User: The target is the ribonuclease VapC from Pseudomonadota: MRAPPPVLVVDAAVLISAVFGRSAGIIAKVRRAAILVTTDRVLAEARRRIELGLNRPDLLALLDELADALTVVPVADLDMLLDDAAASLRDAVASRNGSTRDAHVLALAWNIDADVWTTDRDFAGAGVATWSTPNLMRGLGQAARDGEP

The starting minibinder is: MTKDEFVKEFLELAKTGKLSDSKIFAKFFNEVVKHMPEFTLEEMVKFLIELYKKSDKNKFEYVLILMLKKEPEKAPELMERLMKKIEEYDKENN

Backbone model:
Amino acid sequence: MRAPPPVLVVDAAVLISAVFGRSAGIIAKVRRAAILVTTDRVLAEARRRIELGLNRPDLLALLDELADALTVVPVADLDMLLDDAAASLRDAVASRNGSTRDAHVLALAWNIDADVWTTDRDFAGAGVATWSTPNLMRGLGQAARDGEP
Amino acid sequence: MTKDEFVKEFLELAKTGKLSDSKIFAKFFNEVVKHMPEFTLEEMVKFLIELYKKSDKNKFEYVLILMLKKEPEKAPELMERLMKKIEEYDKENN
């Protein structure tokens, strides 16, 4: 039986989904049971995709509000760890077309022994546990029943 | 280096503000991860309060999250003692 982990690294797709209301309120609900972290690069990616890719600059204020609910680790604070982590993780992310674009997410998750909250299986096989939103909601429901005060 | 040597060196770097440099911080964060099971509650509180005083919010929160994740049994007391120290510091510096 899996309880949700106490710390989750959030990827850009989850933030974008929350901004567009498909997961409205989900950040707040998960925050009650887990500490949410991300990198400044994830936020920059989400901002670019909302503003430029989807042409919805009107939603950037909501992204900023959601970001206030997260602990944001600048990639600059990971710089030495990122180099070591990228070297260690290269084979894990190579199965996904050799891309290390998301290495900062994996490096953060590895460094604090956190799971990754993502909309799909992008990080599967990377040596970290991943949660889709449906699986995370299922796990939070289970944990609430088992640990209800 | 030993855990005690690391704790001493980290506290000196925190007190002098040198951990605000991201490259220095990243190196020392790796050492914190390595030694985590060996830290006492007192050492964790001292480490966190010095980061709160002498570093930026992101570095403080990042280490706090690591400690809460790695030492969940200590987390309630860690938070209680840390919040008291932060309140004392904030009152003295408002």

Expert: All structures and binding outcomes here come from computed models of the complex, not from measurements.

User: What happens with the binder changes F39I and K69Q?

Expert: The modelled interface improves, and this mutant becomes the incumbent. On binder helix 4, K69 hydrogen-bonds to the backbone of target D113, whereas Q69 bonds to the backbones of both I112 and D113 and still rests against V7. Binder A26 also gains contact with target D77. Loop position 39 makes no steady contact, so glutamine's amide is the likelier cause, though the changes come together.

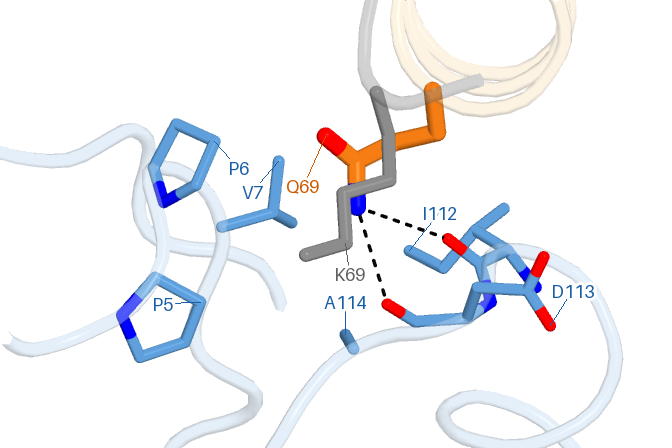
K69Q near target V7, I112 and D113, with the old side chain gray, the new one orange and target residues blue. Dashes in these pictures mark polar contacts in a single prediction; the description keeps to bonds found in a majority of the models.

User: What about V7L with F29K?

Expert: The modelled interface deteriorates, so neither is kept. Binder position 7, on helix 1, stays clear of the target. On helix 2, F29 lies against target N111, while K29 meets D77 instead. Binder S22, A26 and Y62 each lose a contact, although K57 gains a hydrogen bond. Lysine may be a poor substitute for the ring's broad surface.

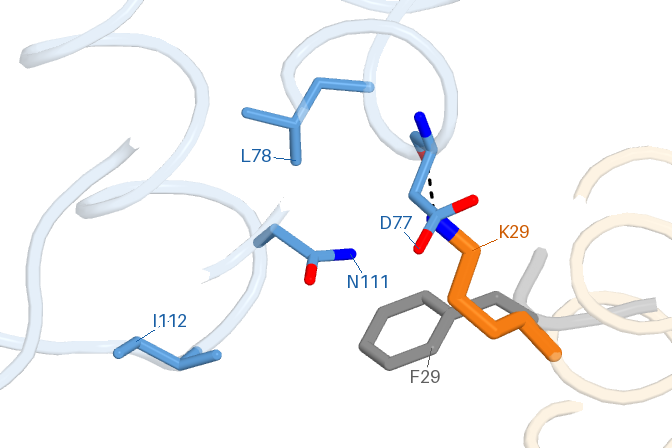
F29K beside target D77 and N111.

User: And F29Y with N58E?

Expert: The modelled interface deteriorates sharply, and the incumbent stays. Binder F29 ordinarily touches target N111, and N58 on helix 4 hydrogen-bonds to target V72's backbone. The mutant cannot be placed reliably, so neither the added hydroxyl nor the new charge can be singled out.

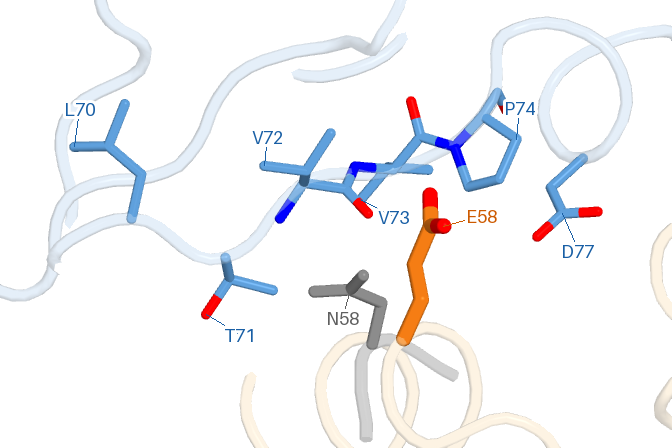
N58E laid onto the incumbent's pose, near target T71, V72 and D77.

User: What does E61S do alone?

Expert: It makes the modelled interface deteriorate greatly and is dropped. On binder helix 4, E61 both touches and hydrogen-bonds to target T71. Serine keeps the contact without the bond, probably because it is too short.

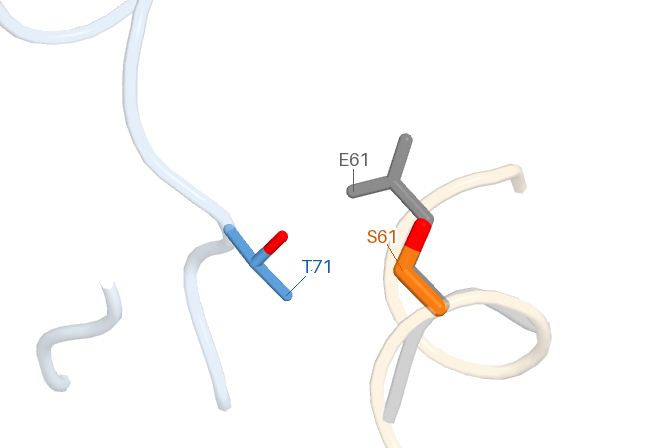
E61S beside target T71.

User: How do L66M and Q69I fare?

Expert: There is a large deterioration in the modelled interface, and both are discarded. On binder helix 4, either residue at 66 only grazes the target. I69 sits against target P6 and V7, but its hydrocarbon side chain cannot make glutamine's bonds to the I112 and D113 backbones, a plausible source of the loss.

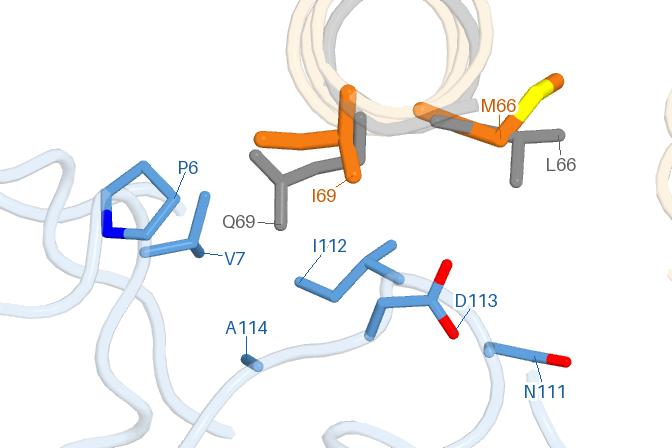
Q69I and L66M near target P6, V7, I112 and D113.

User: Suppose A26N is paired with N30Y?

Expert: The modelled interface deteriorates severely, leaving the incumbent in place. Its helix 2 sets A26 against target D77 and N30 against target M80. Larger side chains might crowd this patch, but the mutant has no dependable pose to confirm that.

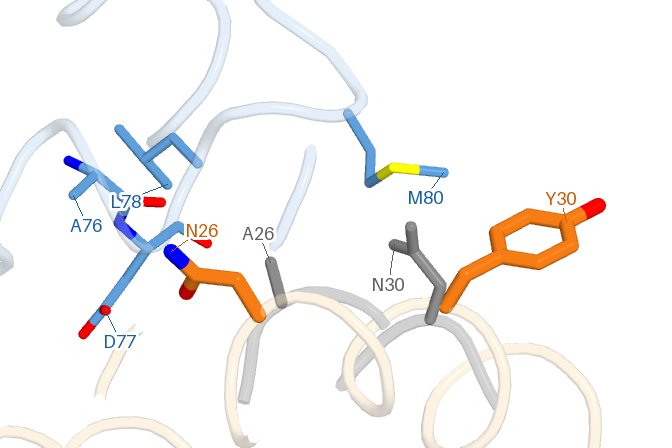
A26N and N30Y laid onto the incumbent's pose, near target D77 and M80.

User: What follows from Y62I?

Expert: A steep deterioration of the modelled interface, so tyrosine stays. From binder helix 4, Y62 nestles among target V73, L78, L108 and I112 and hydrogen-bonds to N111. Isoleucine is hydrophobic too, but lacks the reach and the hydroxyl, which may explain why no convincing pose emerges.

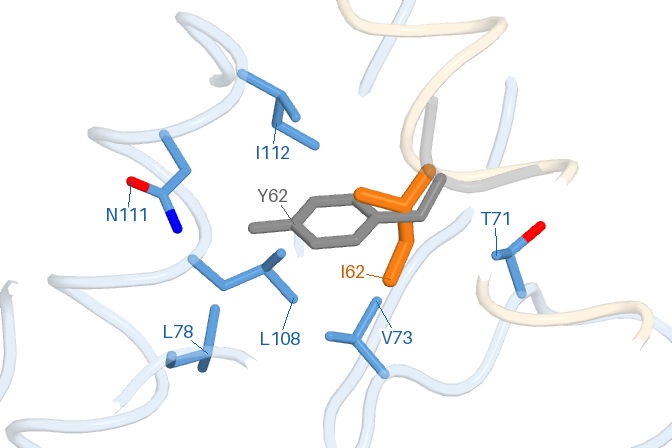
Y62I laid onto the incumbent's pose, among target V73, L78, L108, N111 and I112.

User: And S55K?

Expert: The modelled interface improves, and K55 joins the incumbent. Neither residue at this binder loop position steadily touches the target. Elsewhere, binder F29 gains target M80 and L81, while binder Y62 trades L78 and L108 for D77. The effect appears indirect, and the contacts do not reveal how it arises.

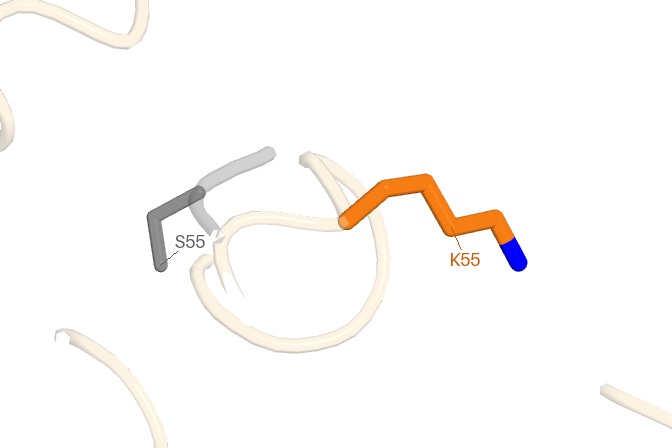
S55K, with the old binder laid onto the new pose and no target residue close enough to draw.

User: What about F25L plus L66S?

Expert: With this pair the modelled interface deteriorates badly, and neither carries forward. Binder F25, on helix 2, leans on target D77, and binder L66 on target N111. Shrinking both may remove useful packing, although the mutant's placement is uncertain.

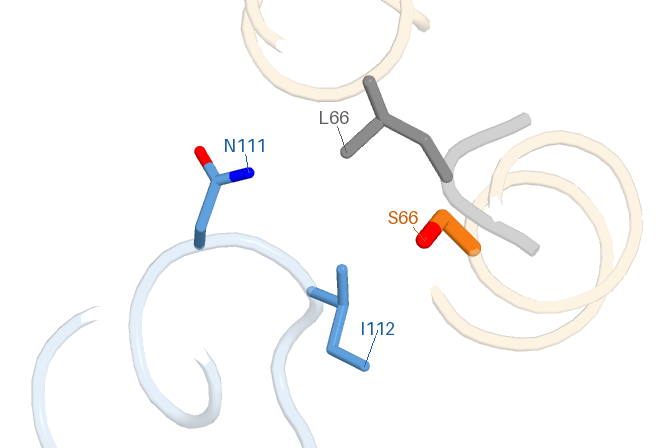
L66S near target N111 and I112.

User: How does L41V compare?

Expert: The modelled interface is essentially unchanged, and the incumbent keeps L41. That fits a site on binder helix 3 where neither side chain has lasting contact with the target.

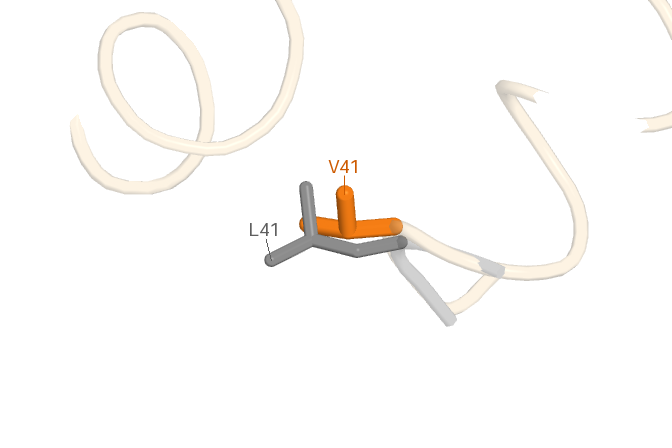
L41V, with no target residue close enough to draw.

User: What happens with Q69K?

Expert: Restoring lysine makes the modelled interface deteriorate, so Q69 remains. K69 touches target V7, I112 and D113 but makes neither backbone hydrogen bond, and binder K70 loses its salt bridge to D113. This isolates position 69 and suggests that bonding to the backbone matters more here than a positive charge.

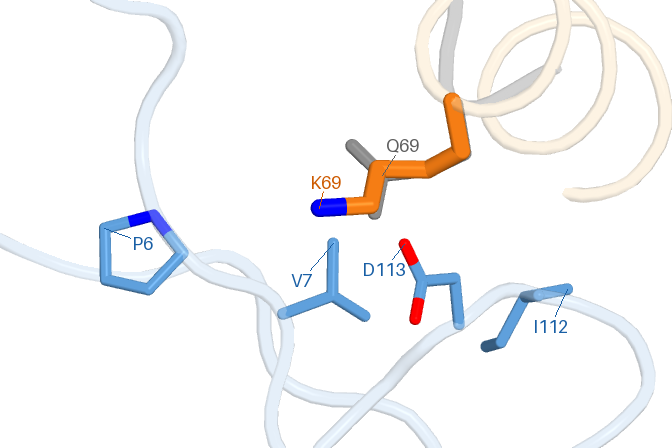
Q69K beside target V7, I112 and D113.

User: And N30L with N58G?

Expert: The modelled interface deteriorates drastically, and the incumbent stands. Binder N30 only brushes target M80, whereas binder N58 bonds to target V72's backbone. Glycine removes that side chain and may loosen helix 4, but with two changes and no trustworthy pose, the cause stays open.

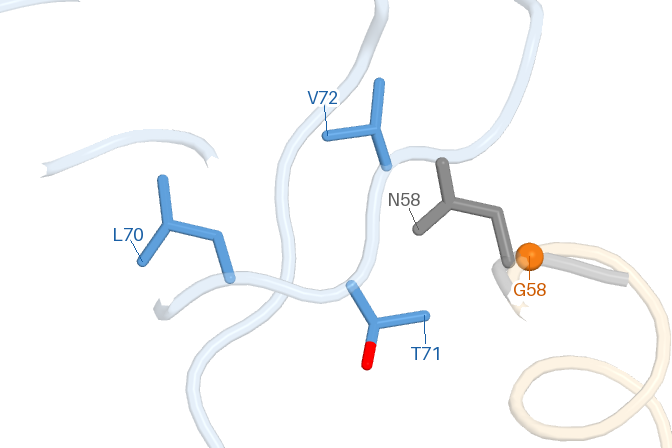
N58G laid onto the incumbent's pose, near target L70, T71 and V72.

User: What do E61Q and Y62V do together?

Expert: They bring a major deterioration in the modelled interface and are set aside. In the incumbent, E61 bonds to target T71, while Y62 bonds to target N111 and contacts V73, D77 and I112. The mutant has no reliable placement. Given Y62I, losing the tyrosine could suffice, so the effect of E61Q is unknown.

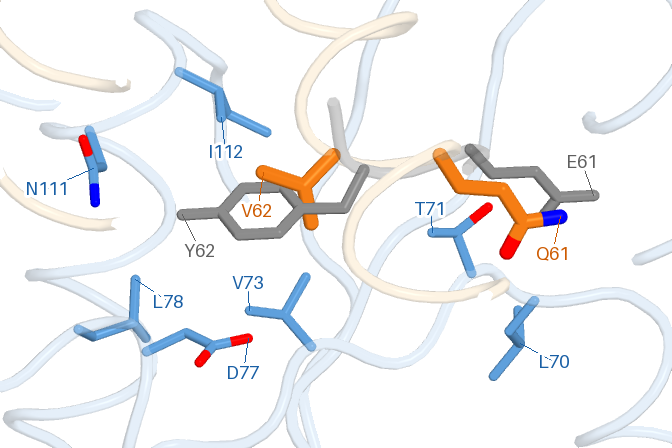
Y62V and E61Q near target T71, V73, N111 and I112.

User: How about F28Y?

Expert: The modelled interface improves, making this mutant the incumbent. The change adds a hydroxyl on binder helix 2, but neither ring steadily contacts the target, so the contacts leave the gain unexplained.

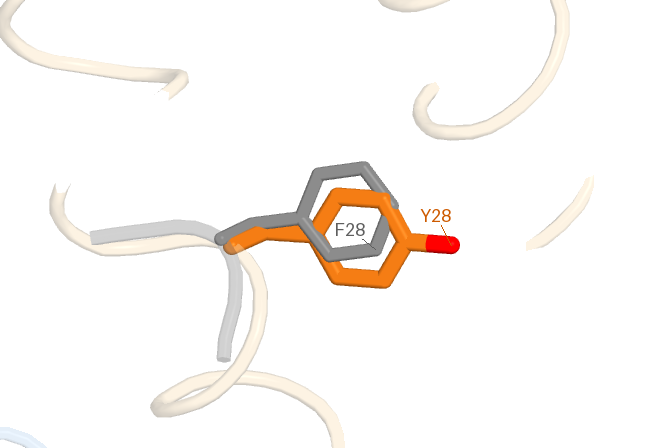
F28Y, with no target residue close enough to draw.

User: And F29S?

Expert: Here the modelled interface deteriorates, and F29 is retained. Its ring covers target M80, L81 and N111, whereas serine only skims D77 and M80. Binder L66 picks up target I112, apparently too little to replace the lost hydrophobic packing.

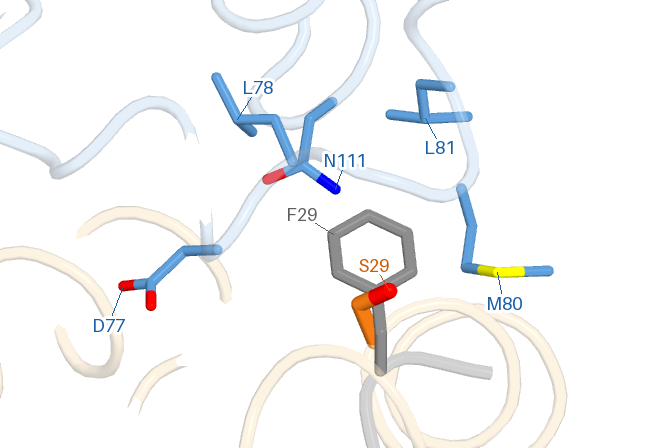
F29S near target D77, M80, L81 and N111.

User: Which design is best overall?

Expert: The incumbent carrying F28Y, F39I, S55K and K69Q, whose modelled interface is confidently predicted and greatly improved over the start: MTKDEFVKEFLELAKTGKLSDSKIFAKYFNEVVKHMPEITLEEMVKFLIELYKKKDKNKFEYVLILMLQKEPEKAPELMERLMKKIEEYDKENN

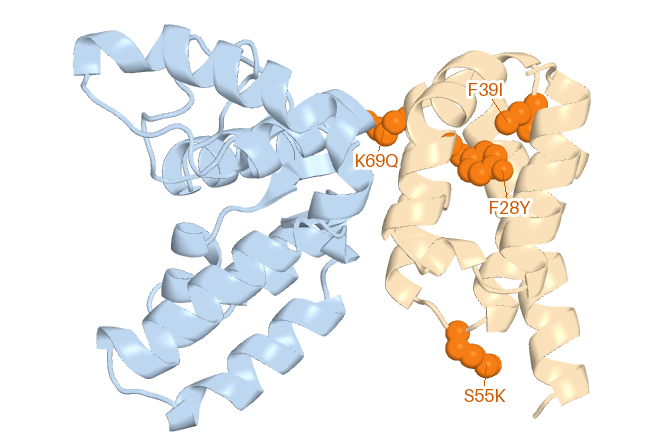
The final complex, with the target pale blue, the binder pale orange and side chains that differ from the start as orange spheres.

User: What does this target want from a binder?

Expert: The predictions favor a helix 4 that combines hydrophobic packing with well-placed hydrogen bonds. Tyrosine at 62 reaches target V73, N111 and I112, while isoleucine at 65, never varied here, covers V7 and I35. Around them, glutamate at 61 bonds to target T71, and amides at 58 and 69 bond to the target backbone. Binder K59 and K70 form salt bridges with target D77 and D113, respectively.

On helix 2, the models prefer phenylalanine at 29 against target M80 and L81, with binder S22 and F25 engaging target D77. They also favor binder Y28 and K55, without direct contacts to explain why. They disfavor shortening 61 or 62, removing the ring at 29, and replacing glutamine with lysine at 69. Enlarging 26 and 30, or shrinking 25 and 66, also fares poorly, though that evidence comes only from paired changes.